How do you grip a greasy pocket whose rim is crowded with charges and exposed backbone? That is the problem posed by our target, a peptidylprolyl isomerase from placental mammals. A binder has to cover its oily surfaces while offering partners to the polar groups it takes away from water.

Here is the target: MGVQVETISPGDGRTFPKRGQTCVVHYTGMLEDGKKFDSSRDRNKPFKFMLGKQEVIRGWEEGVAQMSVGQRAKLTISPDYAYGATGHPGIIPPNATLVFDVELLKLE

And here is our starting minibinder, 94 residues long: MKEELKELMESLKEIIEKSEKLIKENKEELPKKPLKILEELISKGKELLKKVEEKGESAENDLYALIVVIRFYYYYLKGDEYPTPGAQSIKFNQ

The predicted pose of the binder on its target:
């Protein structure tokens, strides 16, 4: 399975990201054992990416697209939808399942 | 060849070419550790492209992952901000 989306807090239920829109999120990224590797909340600066531009891992492309504005969700992402056998050198080991706490703040 | 696979191969080729140009033009000025990592990723990318072209095997997820990570190192070394979840807080010593 590529990405599992589990709602933490609901969104508006009707405003969903479309290809070409910029998603503005807060997130915390963790390894499967709960070790945090990154967080926009620690930087106090929302993270932005454009859907459909291969700017983020595939699990984010598919997972965030299922979220409505205002929603906070736990994304559990299999390695093949994350960084795969390559990993992200220095941060994420090869073949790692990732867990993200993502809040979709708005679309631009 | 499948449309998605073709697009991913073209994207990987493009970021490899940009990365090689950056390295060639700035070799002596780039930080050694992330440069070595980028060079290893480029090598892996070229190997994967050759395998897909010669064997016709589907590798969309592997191609996608390499594109994202190579782009991160390219922009990190170029000094530009690039949106990559999980990598925005990375620091390299040396």
């Amino acid at each position: 399975m590529g990405v599992q989306v589990e709602t933490i807090s609901p969104g508006d239920g009707r405003t969903f990201p479309k290809r070409g829109q910029t998603c503005v999120v807060h997130y915390t990224g963790m390894l499967e054992d709960g070790k945090k590797f990154d967080s926009s909340r620690d930087r106090n600066k929302p993270f932005k990416f454009m859907l459909g531009k291969q700017e983020v891992i595939r699990g984010w492309e598919e997972g965030v697209a299922q979220m409505s504005v205002g929603q906070r969700a736990k994304l559990t992402i299999s390695p093949d939808y994350a960084y795969g056998a390559t990993g992200h050198p220095g941060i994420i080991p090869p073949n790692a399942t990732l867990v993200f706490d993502v809040e979709l703040l708005k679309l631009e | 060849m499948k449309e998605e696979l073709k697009e991913l191969m073209e994207s990987l080729k493009e970021i490899i070419e940009k990365s090689e140009k950056l390295i060639k033009e700035n070799k002596e000025e780039l930080p050694k550790k992330p440069l070595k990592i980028l060079e290893e990723l480029i090598s892996k990318g070229k190997e994967l492209l050759k395998k897909v072209e010669e064997k016709g095997e589907s590798a969309e997820n592997d191609l996608y992952a390499l594109i994202v990570v190579i782009r991160f190192y390219y922009y990190y070394l170029k000094g530009d901000e690039y949106p990559t979840p999980g990598a925005q807080s990375i620091k390299f010593n040396q």

Every structure and binding outcome you will meet is computed, and none is measured.

At the outset, the binder's third helix lies across target residues Q54 to R58 and Y83 to P89. The loop after that helix dips into the pocket at target F47, V56 and W60, then runs past target D38. At each step, a script mutates the best design so far, which we'll call the template.

## Step 1: A loop threonine

We begin with T84→M, where the binder's threonine only grazes target F47, E55, Y83 and H88. If the binder takes on this mutation, its engagement with the target will likely be preserved. Methionine settles against target Y83, but binder Q88 loses its backbone hydrogen bond to target D38. Perhaps the two cancel, and we keep the template.

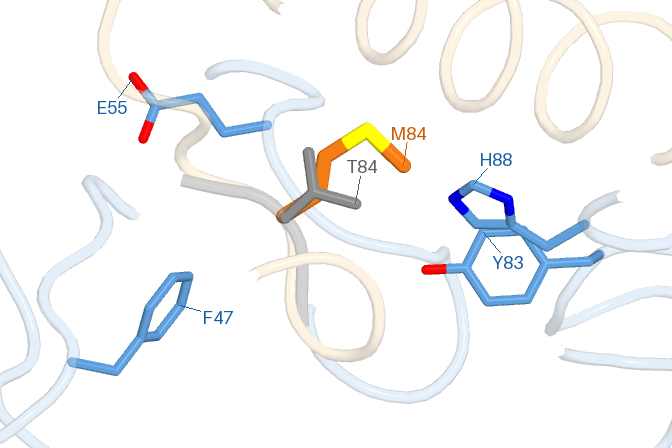
T84→M, with the old side chain in gray, the new one in orange, and target F47, E55, Y83 and H88 in blue. These views use one predicted model apiece and draw its polar contacts as dashes; a bond that most other predictions lack is treated as absent in the text.

## Step 2: Toward the tail

I90→S replaces an isoleucine that rests on target I91. The prediction for this variant: essentially no change in affinity. Serine finds no lasting partner, and binder Q88 again loses its backbone bond to target D38. Apparently the template, which stays, depends little on either contact.

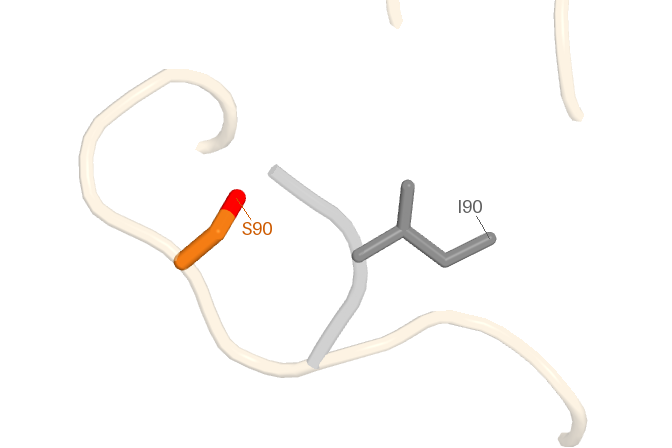
I90→S, with the old binder laid onto the new pose and no target residue near enough to draw.

## Step 3: Glutamine to valine

Now Q88→V. The glutamine lies against target R43 and F47, and its backbone bonds to target D38. This variant is predicted to be about the same as the template in binding. Valine meets target F37 and I91 instead and keeps the backbone bond, which may matter more than the side chain. We leave the mutation behind.

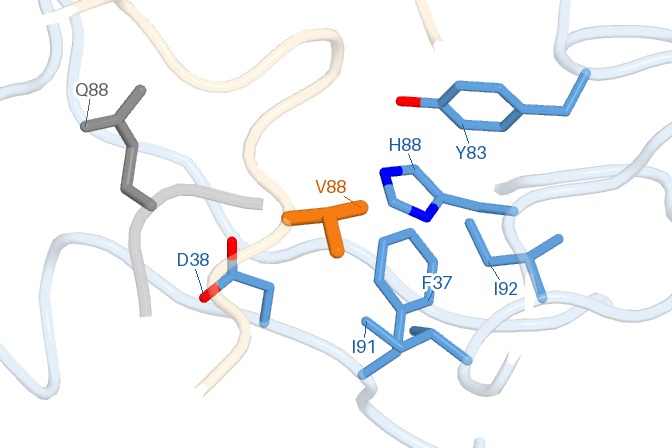
Q88→V, with the old binder laid onto the new pose, near target F37, D38 and I91.

## Step 4: Serine to tyrosine

Next door, S89→Y removes a serine that hydrogen-bonds to target D38. The mutant is expected to bind much as the template does. Tyrosine leans on target D38 and R43, so packing plausibly makes up for the missing bond. The template stands.

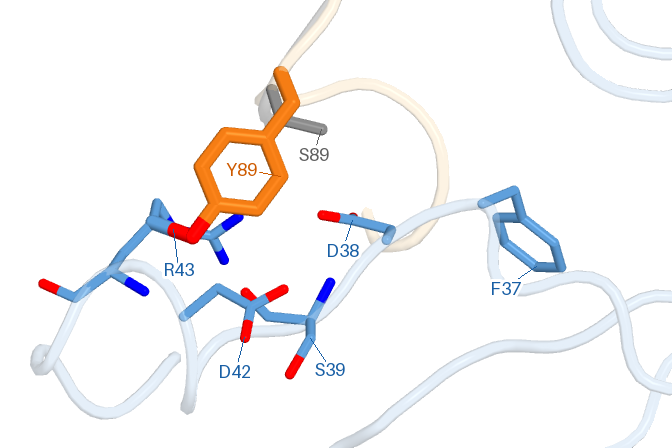
S89→Y beside target F37, D38, S39, D42 and R43.

## Step 5: Helix and loop together

In A65→Y + P83→R, the helix alanine sits against target Y83, and the loop proline against target F47 and E55. The binder bearing both is predicted to underperform the template, so we drop them.

Tyrosine adds target T86, while arginine only brushes target F47. New contacts form at target R19 and Q54, but binder Y64 loses its bond to the backbone of target V56. The larger ring may shift the helix, or the loop may miss its proline; we can't separate the two.

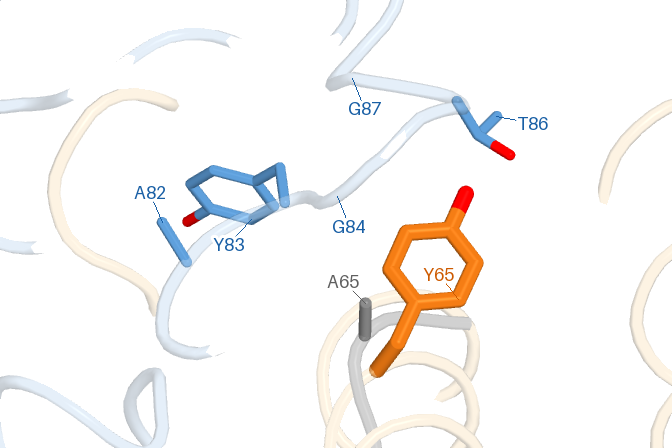
A65→Y beside target A82, Y83 and T86.

## Step 6: Early in the loop

Y82→L changes a tyrosine that just skims target Q54 and E55. With this mutation, modelled engagement is largely preserved. Leucine holds on to nothing, binder P83 leaves target F47 and E55, and binder A87 leaves target H88. Those contacts seem to count for little here. The template is unchanged.

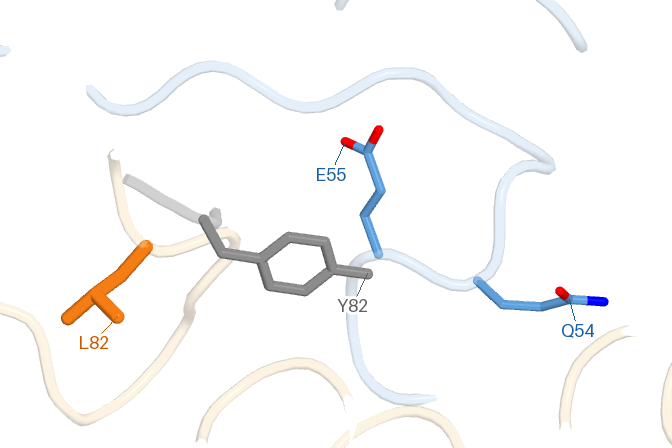
Y82→L next to target Q54 and E55.

## Step 7: A helix asparagine

Consider N61→Y, in the third helix. The asparagine hydrogen-bonds to target R58 and touches target D80. The computed verdict: no appreciable change in affinity. The ring spreads over target R58, D80 and Y81, which looks like another even trade of a hydrogen bond for packing. We keep asparagine.

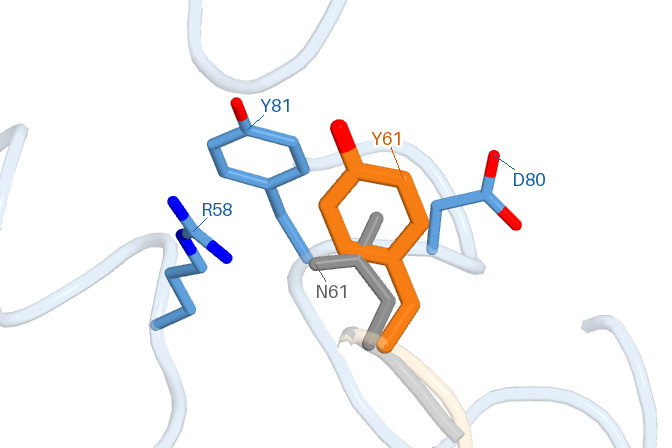
N61→Y among target R58, D80 and Y81.

## Step 8: One ring for another

A turn further along comes Y64→H. Tyrosine lies against target Q54, I57 and R58 and hydrogen-bonds to the backbone of target V56. This variant is predicted to be a stronger binder than the template, and takes its place.

Histidine keeps those contacts and adds target E61, whose acidic side chain may welcome a more polar ring. Elsewhere, binder E7 forms a salt bridge with target R19, binder L8 meets target Q54, and binder N61 bonds to the backbone of target D80. The helices may simply seat better.

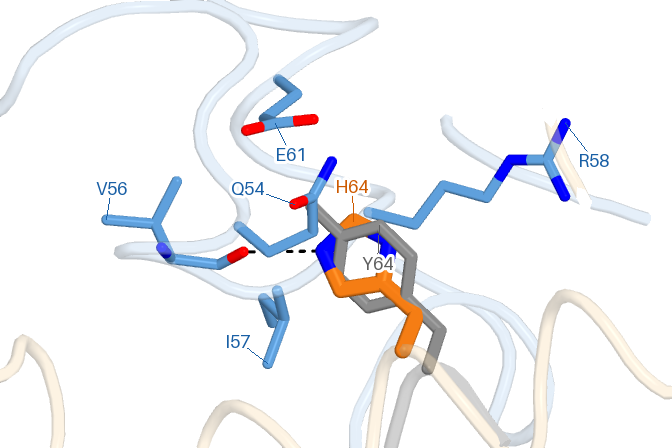
Y64→H among target Q54, V56, I57, R58 and E61.

## Step 9: Arginine and proline

H64→R + G86→P changes that histidine, along with a loop glycine whose backbone bonds to target D38. The mutant is expected to bind less avidly than the template, and is set aside.

Arginine touches only target R58, another positive side chain, and loses the bond to target V56. Proline reaches target F37, Y83 and F100, but it has no backbone NH to donate, and the bond to target D38 disappears. Either loss could be responsible.

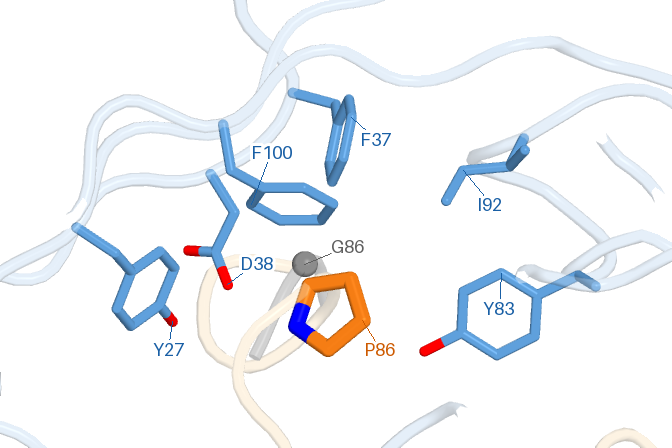
G86→P near target F37, D38, Y83 and F100.

## Step 10: Aspartate and tryptophan

E7→D + H64→W shortens the first-helix glutamate that pairs with target R19, and enlarges the ring beside target I57 and R58. The binder bearing both is predicted to perform like the template, which we retain.

Aspartate loses the salt bridge, while tryptophan reproduces histidine's contacts, including target E61 and the backbone of V56. So small size probably isn't histidine's advantage. Both rings carry an NH, which may suit this spot.

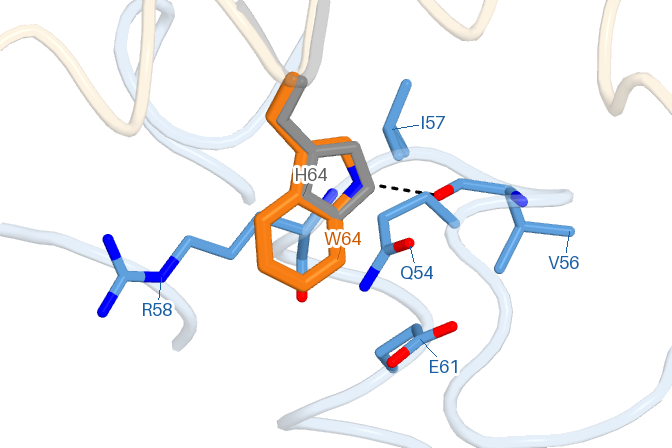
H64→W among target Q54, V56, I57, R58 and E61.

## Step 11: The loop glycine

G86→V comes alone, at the glycine bonded to target D38. If the binder takes it on, predicted engagement stays about level. Valine contacts target Y83 and H88 but gives up that bond. Binder P85 switches its backbone hydrogen bond from target Y83 to Y27, and binder E81 loses its salt bridge with target K45. The gains and losses seem to balance, and the template stays.

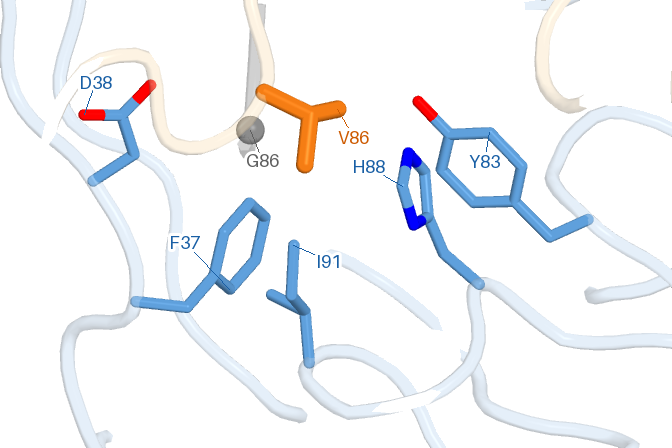
G86→V near target F37, D38, Y83, H88 and I91.

## Step 12: A charge on the first helix

E7→G removes the side chain that pairs with target R19. The prediction: affinity about unchanged. Glycine makes no lasting contact, which suggests that this salt bridge is dispensable, as ion pairs open to water often are. With nothing gained, glutamate remains.

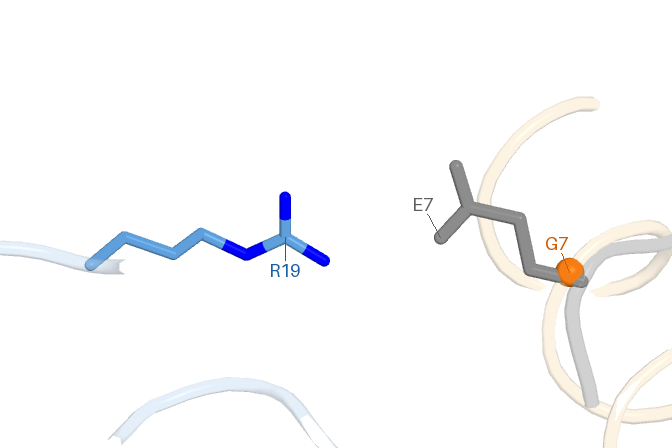
E7→G opposite target R19.

## Step 13: Two shorter side chains

I67→V + R71→K alters the third helix, where isoleucine touches target Q54 and arginine bonds to the backbone of target K53 and Q54. In predicted binding, this variant is hardly different from the template. Valine still reaches target Q54, and lysine keeps the bond to target K53, which is apparently enough. Neither is carried forward.

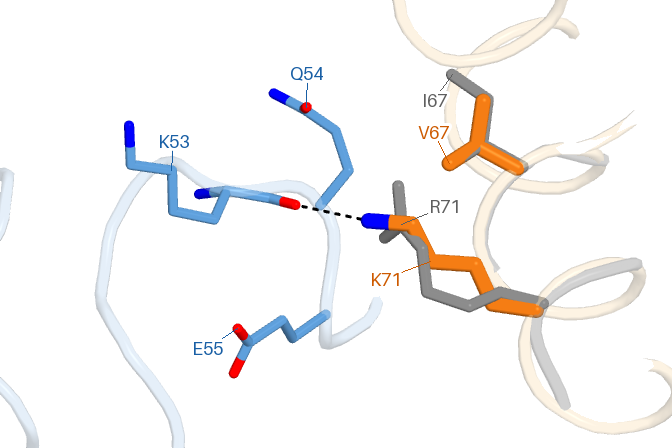
I67→V + R71→K beside target K53, Q54 and E55.

## Step 14: Proline in a helix

E60→P replaces a third-helix glutamate with no regular partner on the target. The mutant is expected to bind about as the template does. Proline makes no steady contact either, and is perhaps tolerated because it sits early in the helix, where a backbone NH is less needed. The template stays.

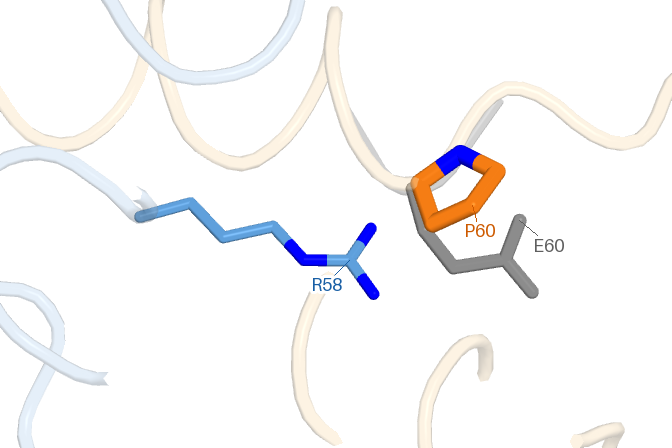
E60→P near target R58.

## Step 15: Pocket and tail

Now P85→I + N93→L. The proline sits in the pocket against target Y27, F47, V56 and W60, its backbone bonded to target Y83; the tail asparagine has no steady contact. The binder bearing both is predicted to outperform the template, and we adopt it.

Isoleucine touches the same pocket residues without the hydrogen bond, binder P83 gains target F49, and the new leucine finds no partner. A branched, more adaptable side chain may fit the pocket better, but neither mutation is tested alone, so the credit belongs to the pair.

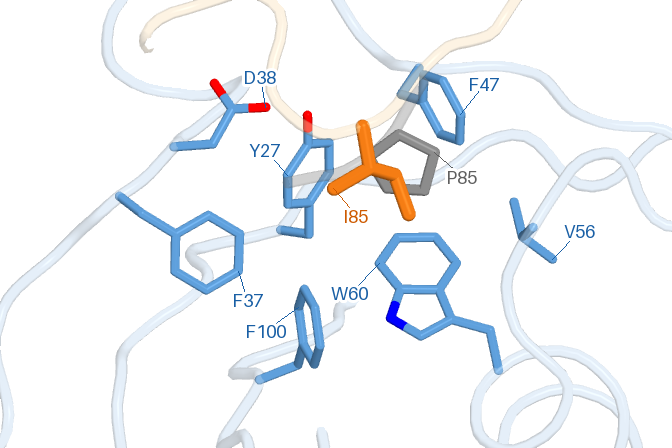
P85→I among target Y27, F47, V56, W60 and F100.

## Step 16: The second helix

L41→A trims a leucine in only glancing contact with target T86 and P89. If the binder takes this on, its engagement is predicted to be impaired, so leucine stays. Alanine has no lasting contact, and over in the loop, binder Y82 and P83 let go of target E55 and F49, respectively. The local contacts hardly explain this; perhaps leucine supports the binder's own fold.

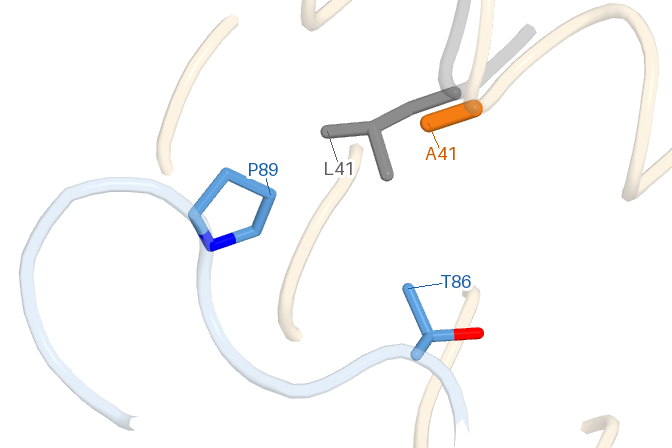
L41→A near target T86 and P89.

## Step 17: Histidine and lysine

S11→H + H64→K changes a first-helix serine that brushes target Q54, and the histidine nestled among target Q54, I57, R58 and E61. The computed result: a large loss in affinity. We keep the template.

The new histidine still only skims target Q54. Lysine loses the bond to target V56 and brings its positive charge close to target R58, while binder R71 loses its bond to target K53. Repulsion is a likely contributor, echoing the arginine of step 9, though both come with a second mutation.

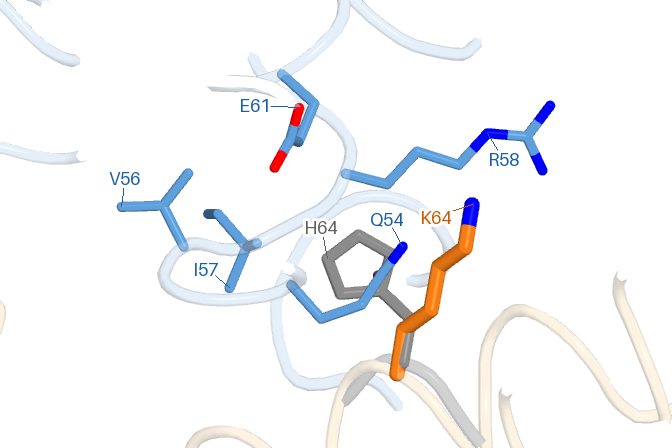
H64→K among target Q54, V56, I57, R58 and E61.

## Step 18: The loop glycine revisited

G86→V returns, on a template now carrying I85 and L93, with the glycine still bonded to target D38. The mutant is expected to bind more avidly than the template, and replaces it.

This time valine keeps the backbone bond while fitting against target F37, H88 and I91. Binder I85 gains target I57 and binder Q88 gains target S39, though some packing elsewhere is lost. Plausibly, with the neighbouring proline gone, the loop can seat valine and hold target D38 at once.

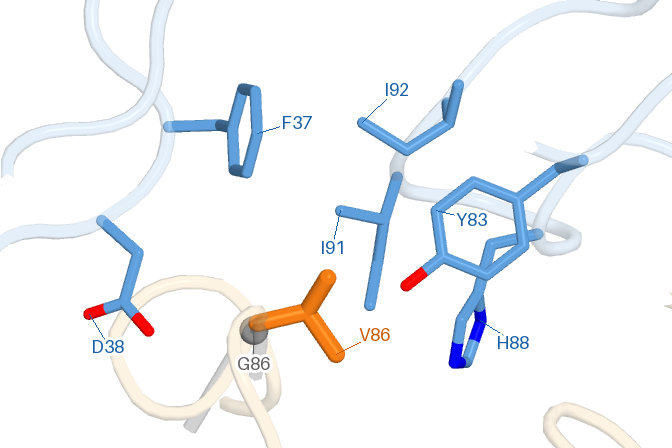
G86→V near target F37, D38, Y83, H88 and I91.

## What the site asks for

Our best design carries Y64→H + P85→I + G86→V + N93→L, and is predicted to bind far better than the start, with a confidently modelled interface.

Here is its sequence: MKEELKELMESLKEIIEKSEKLIKENKEELPKKPLKILEELISKGKELLKKVEEKGESAENDLHALIVVIRFYYYYLKGDEYPTIVAQSIKFLQ

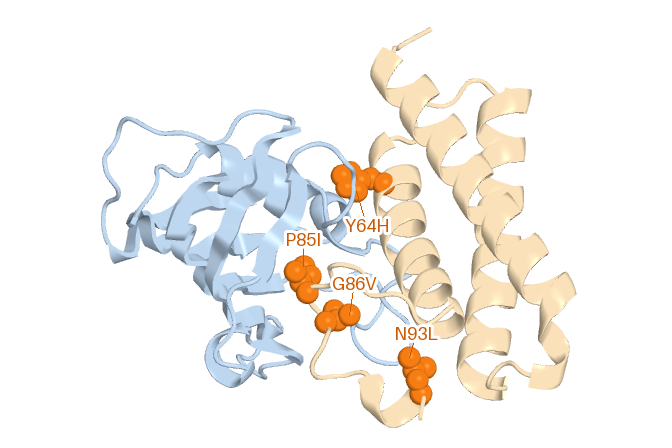
The whole final complex, with the target in pale blue, the binder in pale orange, and side chains that differ from the start as orange spheres.

So what should you take away? On the third helix, the predictions favor a hydrogen-bonding ring at binder position 64, reaching the backbone of target V56 and touching target E61. Histidine does this, and tryptophan appears comparable. Around it, binder A65, V69, F72 and Y73 offer nonpolar surface to target Y83 and H88, while arginine or lysine at binder position 71 bonds to the target's backbone.

In the loop, the predictions favor branched hydrophobic residues: binder I85, adopted together with L93, in the aromatic pocket, and binder V86 against target F37, H88 and I91. Valine helps only in the setting where its backbone also holds target D38, so a neutral mutation can deserve another try once its neighbours change. The changes tried at binder positions 7, 60, 61, 82, 84 and 88 to 90 make little predicted difference.

What the predictions discourage is trimming binder L41 and, with the caution owed to paired mutations, positive charge at binder position 64, proline at 86, or tyrosine at 65 combined with arginine at 83. They favor a binder that fills the oily pocket while keeping its hydrogen bonds to the rim.